Student: The target is a phage transcription repressor from Lactococcus, possibly just one domain of it: MDTQEHRAIIAANIKKYLQMSGIKQKDFASKIGIVPSTLSDYLNMRITPSQGVIQKMADILGVEKSDIDTTYKNKLSLNLDRLIDEALFYKKEIIEEKDREFFKKTLDAYFHSKNKN

The starting nanobody, numbered sequentially along its chain, is: QVQLQESGGGLVQAGGSLRLSCAASGTISSIRAIGWYRQAPGKQREWVAGILSDGDTDYADFVKGRFTISRDNAKNTVFLQMNSLKPEDTAVYYCNRGYYAPNLAGRPWGKGTQVTVSS

Computed backbone of the complex, before any changes:
Amino acid sequence: MDTQEHRAIIAANIKKYLQMSGIKQKDFASKIGIVPSTLSDYLNMRITPSQGVIQKMADILGVEKSDIDTTYKNKLSLNLDRLIDEALFYKKEIIEEKDREFFKKTLDAYFHSKNKN
Amino acid sequence: QVQLQESGGGLVQAGGSLRLSCAASGTISSIRAIGWYRQAPGKQREWVAGILSDGDTDYADFVKGRFTISRDNAKNTVFLQMNSLKPEDTAVYYCNRGYYAPNLAGRPWGKGTQVTVSS
């Protein structure tokens, strides 16, 4: 259901890093090992890059895969976010909205500190 | 967090050789891609060579056949062997993460190592 949104996120991040680095699309495609039309398909959200291609992009740019495919990072966080949002109890304690916000902020801080300081 | 530090620069006559070192503060094999870059006064930083953790290498056209990038995981170091140096190779040389991206904004850069090639 979120396939087009996923493609849009990846395409936006690729475009961002190409602009920040000044690398031309043709040169980027060559370094990845794909033809320029395949890169165009990624940028225009016609296909989804494989995780292997995303890793090559990350290696070229010197960033992490999760900087390009932020849904990977978001999916890990979203599973916990969904569990927290739907949680009513922890053992015998009633979980309130302020507790949920605190848990989410704590998790965000933890994973930000853990991931690539 | 692995930090990278450049060394090995100096003054050399045209036709000479230098070997630059990129030493890691942690385990260098945890960095999948490392590049050498250079910046001459008044110019933008440009990519020189890159090496992946699997040993694959690539070079800018202006250094092919003269420069060799290599990785020694036991020494936690990436090297740039520069042969047949020319005055136009004069620049500050940097190593950093990435295989081809000399100008990615927000990335920290080291102090670099000065290479000066006299004619």
């Amino acid at each position: 259901m979120d396939t087009q949104e996923h493609r849009a996120i990846i395409a936006a991040n690729i475009k961002k890093y190409l602009q920040m680095s000044g690398i031309k699309q043709k040169d980027f495609a060559s370094k990845i090992g794909i033809v320029p039309s395949t890169l165009s398909d990624y940028l225009n959200m016609r296909i989804t890059p494989s995780q292997g291609v995303i890793q090559k992009m990350a290696d070229i740019l010197g960033v992490e895969k999760s900087d390009i495919d932020t849904t990977y990072k978001n999916k890990l966080s979203l599973n916990l976010d969904r569990l927290i949002d739907e949680a009513l109890f922890y053992k015998k304690e009633i979980i309130e909205e302020k507790d949920r916000e605190f848990f989410k902020k704590t998790l965000d801080a933890y994973f930000h500190s853990k991931n690539k300081n | 967090q692995v930090q990278l530090q450049e060394s090995g620069g100096g003054l050399v006559q045209a036709g000479g050789s230098l070997r630059l070192s990129c030493a890691a503060s942690g385990t260098i094999s945890s960095i999948r891609a490392i590049g050498w870059y250079r910046q001459a006064p008044g110019k933008q930083r440009e990519w020189v060579a890159g090496i992946l953790s699997d040993g694959d290498t690539d070079y800018a056209d202006f250094v092919k056949g003269r420069f060799t990038i290599s990785r020694d995981n036991a020494k936690n170091t990436v090297f740039l062997q520069m042969n047949s140096l020319k005055p136009e190779d004069t620049a500050v040389y940097y190593c950093n993460r990435g295989y081809y991206a000399p100008n990615l904004a927000g990335r920290p850069w080291g102090k670099g190592t000065q290479v000066t090639v006299s004619s």

Tutor: Every structure here is a model, and each effect on binding comes from computation rather than experiment.

Student: In the binder's CDR3, N103 grazes target M20 and S21, while L104 rests against target Y17 and M20. Can N103I with L104I be regarded as beneficial?

Tutor: No, it is predicted to be detrimental. The mutant has no reliable placement on the target, so contacts cannot explain the loss.

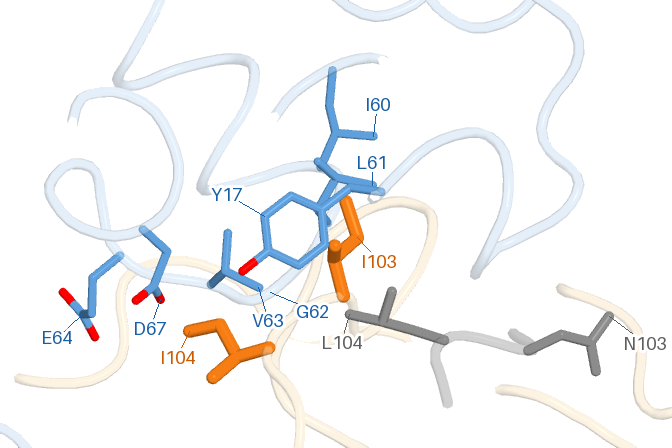
Binder N103I and L104I overlaid on the parent's pose near target Y17 and L61, with old side chains gray, new ones orange and target residues blue. Here and below, any dashes link polar atoms that lie close in one sampled model; only those that persist from model to model count as bonds in the text.

Student: Does L104F alone, at that Y17 and M20 contact, favour binding or disfavour it?

Tutor: It strongly favours predicted binding. F104 keeps both neighbours and adds target S21, L61 and V63. The broad ring probably covers this largely hydrophobic patch better than leucine. This mutant becomes the parent sequence.

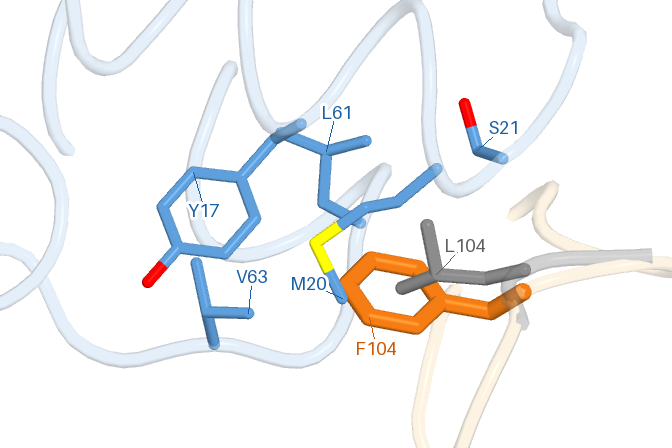
L104F beside target Y17, M20, S21, L61 and V63.

Student: Binder Y99, in CDR3, leans on target I60 and makes backbone hydrogen bonds with D59 and I60. Does Y99D, with F104L on the hydrophobic patch, weaken the interaction?

Tutor: Yes, the modelled interaction weakens greatly, with no dependable pose. Reverting to leucine gives up the earlier gain, and aspartate may also be unwelcome near the target's acidic D59.

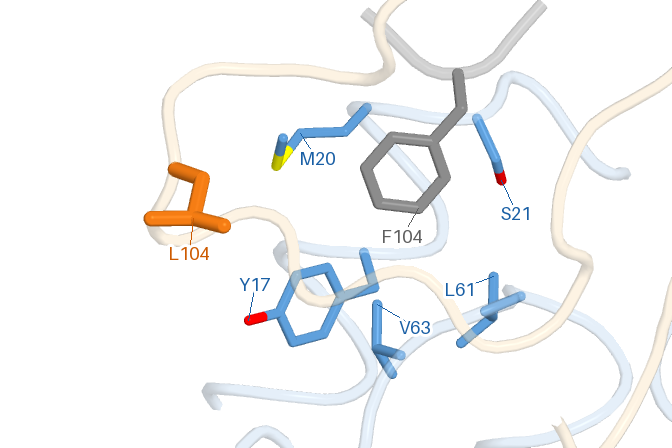
F104L overlaid near target Y17, M20, L61 and V63.

Student: Binder R32, in CDR1, touches target Q55 and forms a salt bridge with D59. G98, in CDR3, skims target D59 through G62. Is it true that R32K with G98L would leave binding unaffected?

Tutor: No, predicted binding drops sharply, and the pose is uncertain. Lysine keeps the charge, while leucine adds bulk close to the target, so crowding is plausible, though either replacement could be responsible.

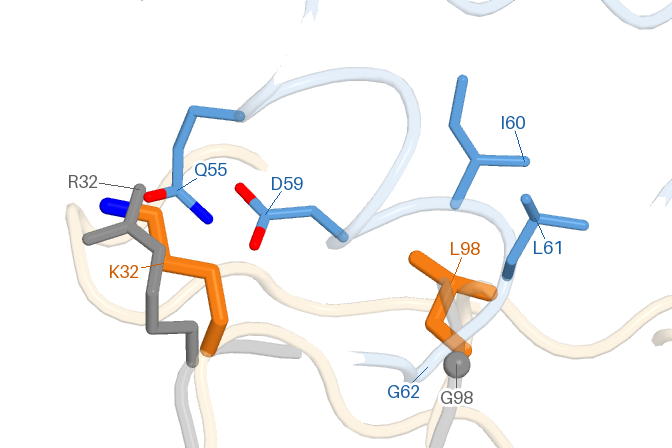
R32K and G98L overlaid near target Q55 and D59 through G62.

Student: Binder L52, in CDR2, lies against target D59. Is binding impaired by L52F?

Tutor: Yes, severely, in the prediction. F52 touches target K56 as well as D59, so the contacts do not explain the loss.

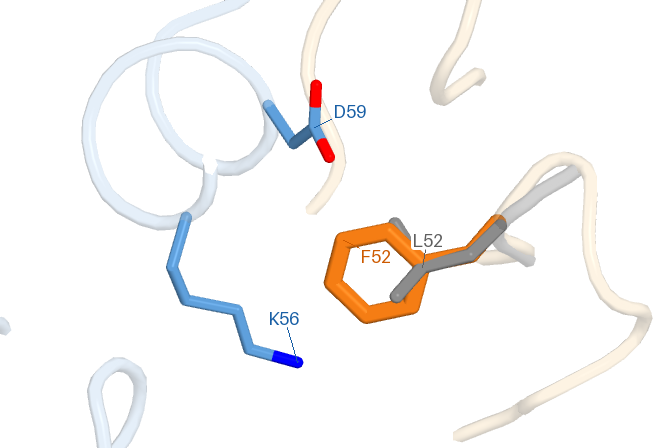
L52F beside target K56 and D59.

Student: Can L52F, at that D59 contact, be regarded as beneficial together with Y99L, beside target I60?

Tutor: Yes, the pair is predicted to be beneficial and enters the parent sequence. F52 and L99 both pack against target D59 and I60. Binder S53 gains hydrogen bonds to D59, and R32 a salt bridge to target E64, although some contacts go, including backbone bonds from binder 99 to D59 and Y100 to I60. Since L52F alone hurts, the smaller leucine at 99 may let the ring settle. Y99L is not tested alone.

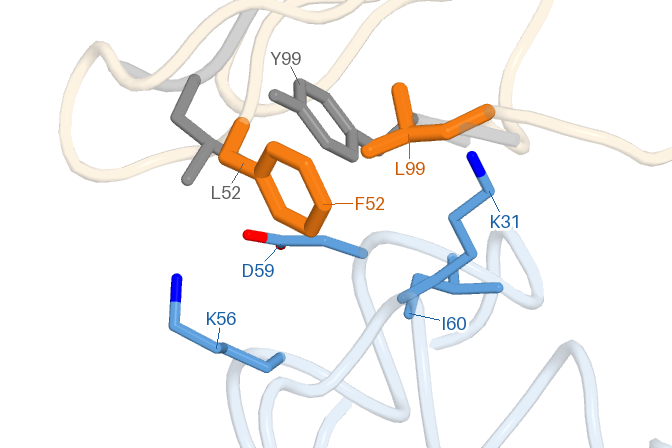
Y99L and L52F near target K31, K56, D59 and I60.

Student: Binder F52 now covers target D59 and I60, and G98 still skims D59 through G62. Does F52L with G98E favour binding or disfavour it?

Tutor: It heavily disfavours predicted binding, leaving no trustworthy pose. Glutamate may bring bulk and negative charge too near D59, but the missing ring could matter too.

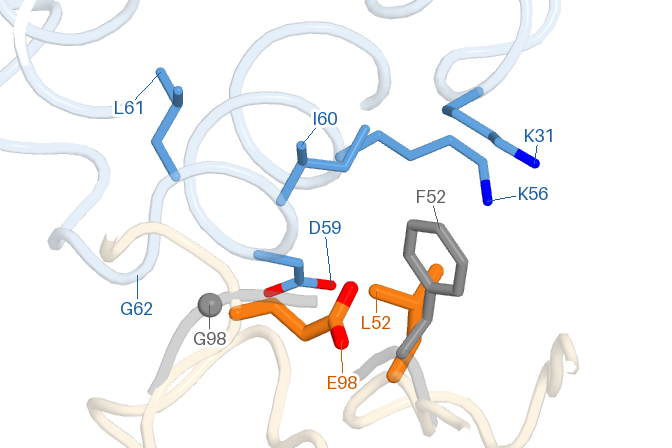
F52L and G98E overlaid near target K56 and D59 through G62.

Student: In the binder's CDR3, R97 contacts target G62, and F104 now sits on M20 and S21. Does R97K with F104P weaken the interaction?

Tutor: Yes, the computed interaction weakens. K97 forms a salt bridge with target E64 while binder R32 loses its own, and P104 only brushes M20 and L61. Proline probably covers the patch poorly and may constrain the loop.

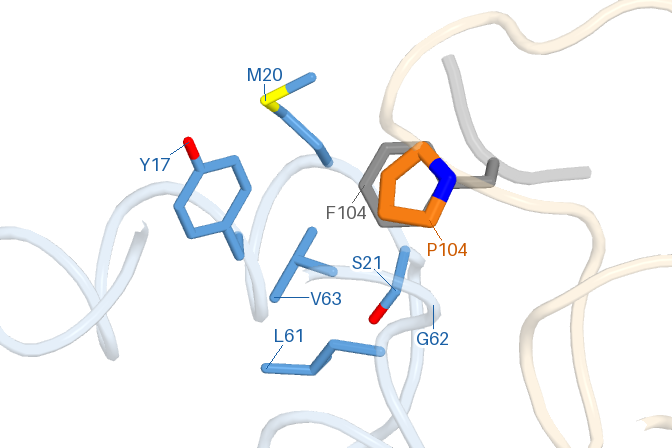
F104P near target M20, S21 and L61.

Student: Binder R107, in CDR3, hydrogen-bonds to the backbone of target L61 and G62, and G98 lies just off the same stretch. Is it true that G98Y with R107N would leave binding unaffected?

Tutor: No, expected binding falls steeply, with no settled pose. Asparagine may be too short for those bonds. Also, each mutant enlarging G98 has lost its pose, suggesting a tight space, though each carries another replacement.

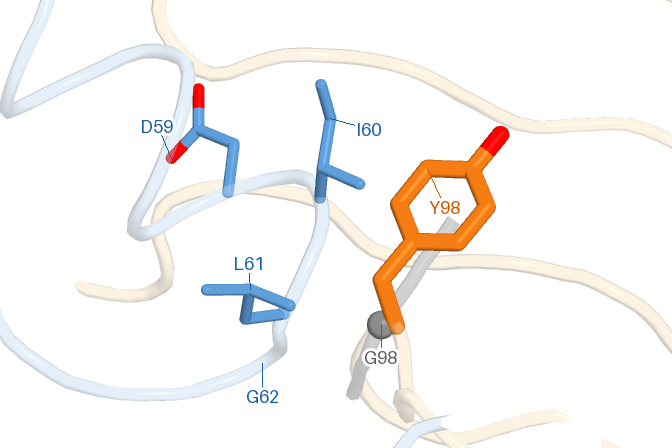
G98Y overlaid near target D59 through G62.

Student: Binder Y100, in CDR3, packs against target K31 and I60, and F104 against M20 and S21. Is binding impaired by Y100F with F104M?

Tutor: Yes, predicted binding is badly impaired. F100 keeps K31 but loses I60, while M104 keeps its neighbours and adds L61. The tyrosine hydroxyl or the rigid ring at 104 may matter, but their effects cannot be separated.

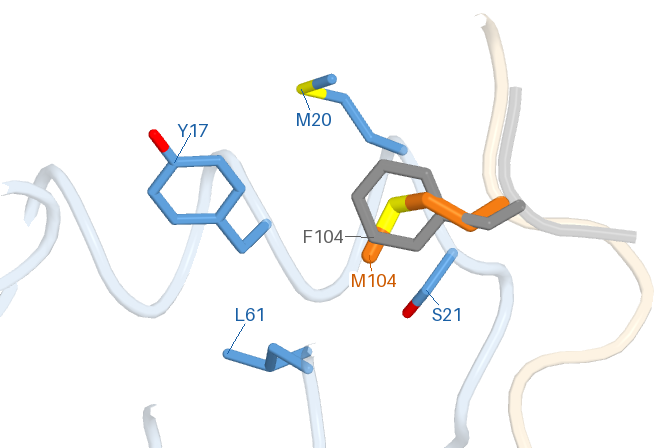
F104M near target Y17, M20, S21 and L61.

Student: Can F52E, replacing the binder's ring over target D59 and I60, be regarded as beneficial?

Tutor: No, it is predicted to be highly detrimental. E52 forms a salt bridge with target K56 but sits near the like-charged D59. Binder S53 loses its hydrogen bonds to D59, and R32 its bridge to E64. Repulsion and lost packing probably outweigh the new charge pair.

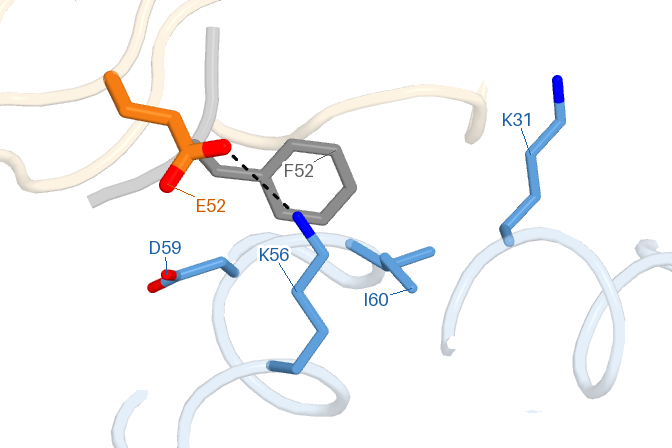
F52E near target K31, K56, D59 and I60.

Student: With binder F52 on target D59 and I60, and F104 on M20 and S21, does F52Y with F104L favour binding or disfavour it?

Tutor: It strongly disfavours modelled binding, and no clear pose emerges. Leucine has already proved poorer at 104, so the added hydroxyl at 52 cannot be judged.

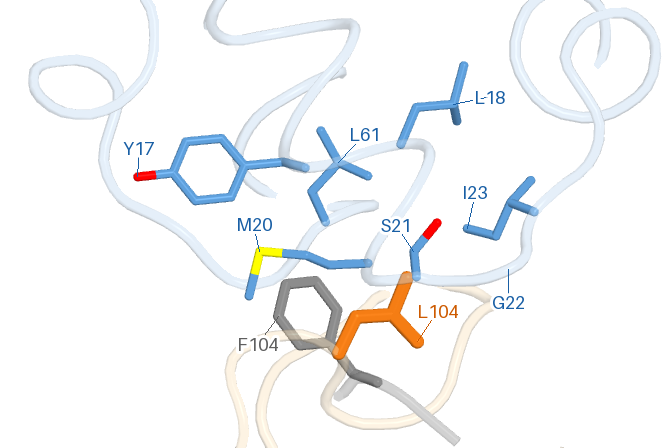
F104L overlaid near target Y17, M20, S21 and L61.

Student: Binder S30, in CDR1, has no lasting target contact, and A101, in CDR3, just grazes target S21 and I23. Does S30E with A101Q weaken the interaction?

Tutor: Yes, the predicted interaction weakens greatly, without a reliable pose. Glutamine might not fit where alanine does, but the contacts establish no cause.

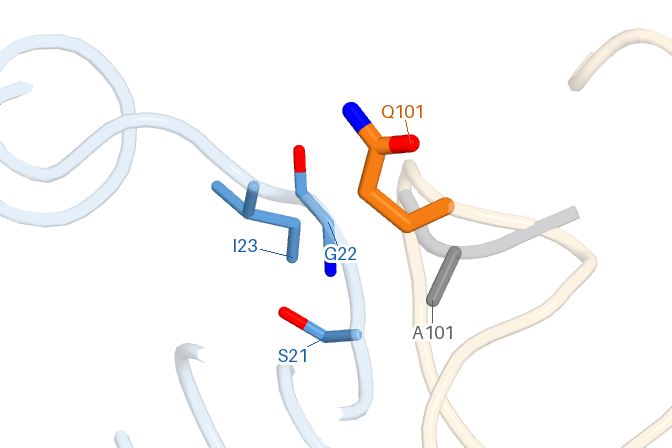
A101Q overlaid near target S21, G22 and I23.

Student: Binder S53, in CDR2, hydrogen-bonds to target D59. A105, in CDR3, touches target M20 and bonds with it backbone to backbone. Is it true that S53R with A105R would leave binding unaffected?

Tutor: No, computed binding drops a long way, and the placement is uncertain. Arginine might seem suited to D59, but it may be too large to keep serine's close hydrogen bonds. A105R could also contribute.

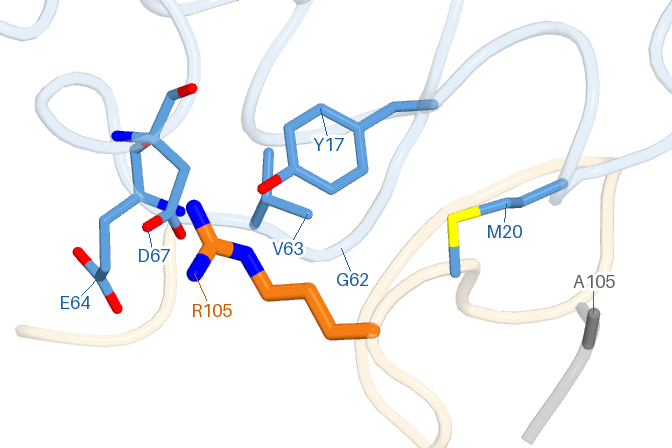
A105R overlaid near target Y17, M20 and E64.

Student: Binder A33, in CDR1, rests on target D59, and A105 on M20. Is binding impaired by A33G with A105E?

Tutor: Not at all; predicted binding is enhanced, and both join the parent sequence. G33 makes a backbone hydrogen bond to D59, and binder L99 regains its own there. E105 keeps alanine's contacts with M20. Removing a methyl group may let D59 approach more closely, though neither replacement is isolated.

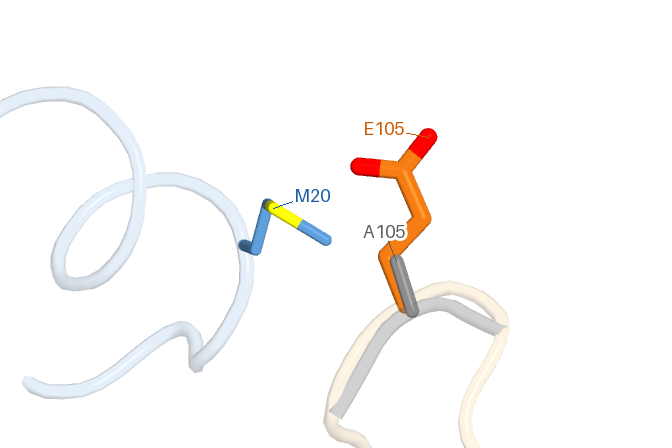
A105E beside target M20.

Student: Binder F104 lies on target M20 and S21, and R107 bonds to the backbone of L61 and G62. Can F104R with R107S be regarded as beneficial?

Tutor: No, the prediction is that it is detrimental. R104 finds no stable contact, S107 scarcely reaches G62, and binder E105 loses its backbone bond to M20. A charge probably suits the hydrophobic patch poorly, and serine seems too short.

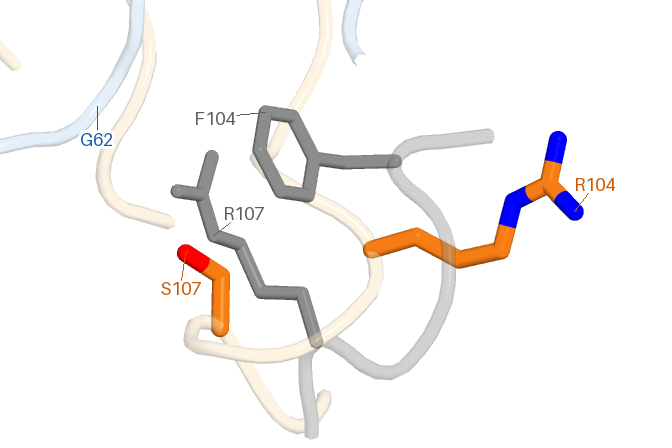
F104R and R107S, shown with target G62.

Student: Binder Y100 spans target K31 and I60. Does Y100E favour binding or disfavour it?

Tutor: It greatly disfavours predicted binding. E100 gains a salt bridge with K31 but gives up I60. An exposed charge pair seems a poor trade for tyrosine's packing.

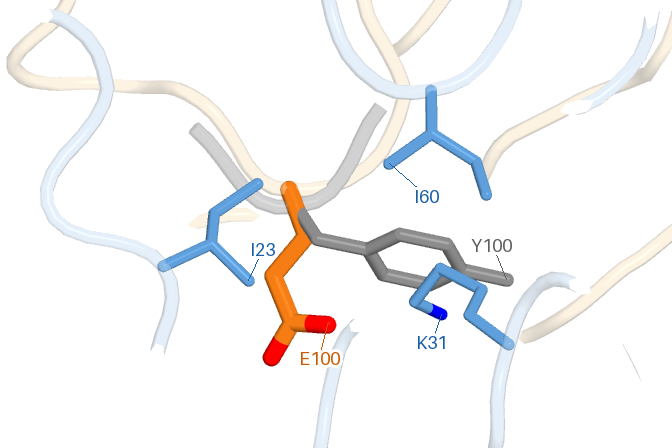
Y100E near target I23, K31 and I60.

Student: Does Y100A with F104I, changing the binder's rings at target K31 and I60 and at M20 and S21, weaken the interaction?

Tutor: Yes, the modelled interaction is much weaker. A100 retains only K31. I104 adds target Y17 and V63, but binder L99 and E105 lose backbone bonds to D59 and M20. Removing both rings may shift how CDR3 sits.

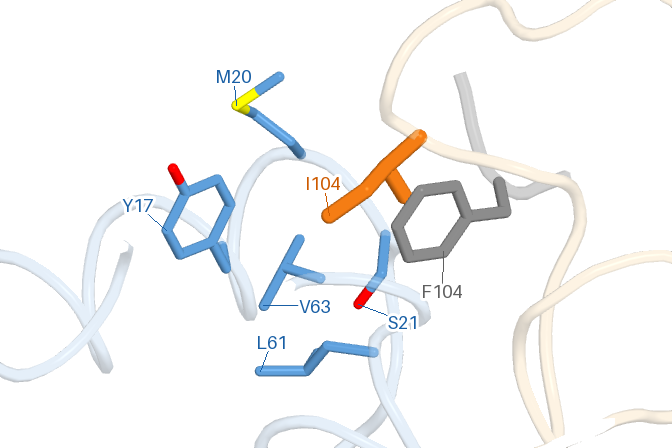
F104I near target Y17, M20, S21, L61 and V63.

Student: Binder Y100 contacts target K31 and I60, and N103 lightly touches M20 and S21. Is it true that Y100W with N103V would leave binding unaffected?

Tutor: No, predicted binding drops sharply. W100 adds target I23, D27 and a backbone bond to I60. V103 packs against Y17, M20 and L61, also bonding to L61's backbone. However, binder F104 loses S21, E105 its bond to M20, and R107 its bond to L61. The new contacts may come at the cost of displacing the rest of the loop.

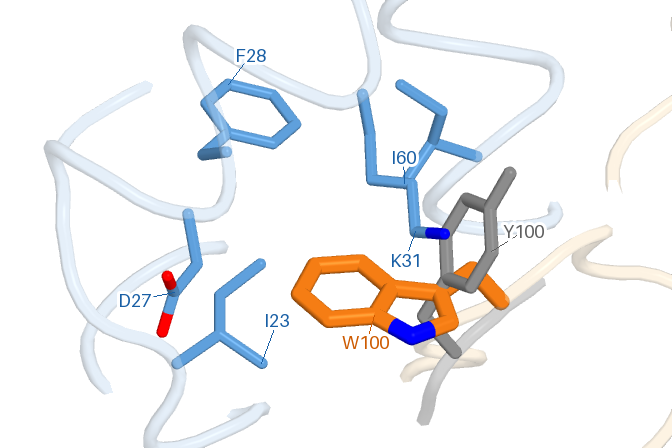
Y100W near target I23, D27, F28, K31 and I60.

Student: Which design is best overall?

Tutor: The parent sequence carrying A33G, L52F, Y99L, L104F and A105E. It has a confidently modelled interface and is predicted to bind far better than the start: QVQLQESGGGLVQAGGSLRLSCAASGTISSIRGIGWYRQAPGKQREWVAGIFSDGDTDYADFVKGRFTISRDNAKNTVFLQMNSLKPEDTAVYYCNRGLYAPNFEGRPWGKGTQVTVSS

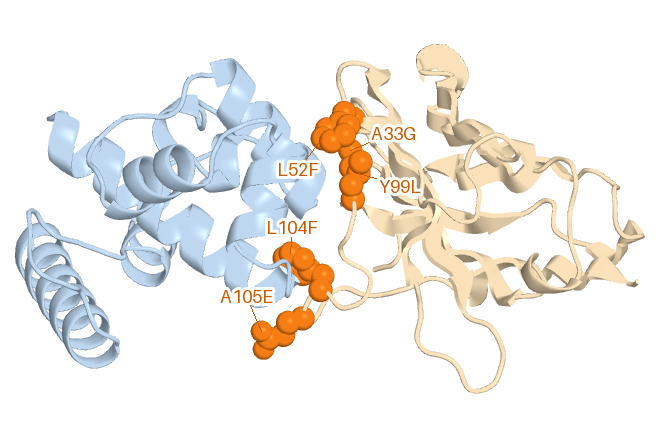
The final complex, with the target pale blue, the binder pale orange and side chains that differ from the start as orange spheres.

Student: What does this target want from a binder?

Tutor: The predictions favour close packing and hydrogen bonds around the helix end from target D59 to G62. Binder G33, S53 and the L99 backbone bond there, as does the long side chain of R107. F52 covers D59 and I60, but is favoured with leucine rather than tyrosine at 99. Tyrosine at 100 spans target K31 and I60, and phenylalanine at 104 covers M20 and S21, beside the backbone bond from binder 105.

Salt bridges surround this core: binder R32 and R97 with target E64, binder D54 and D56 with target K56, and binder D58 with target K31.

The predictions argue against glutamate at 52 or 100, even when it gains a salt bridge, and against giving up the ring at 104. More tentatively, since the evidence comes from paired replacements, they favour keeping 53, 98 and 101 small and avoiding extra contacts that disturb CDR3's existing hydrogen bonds.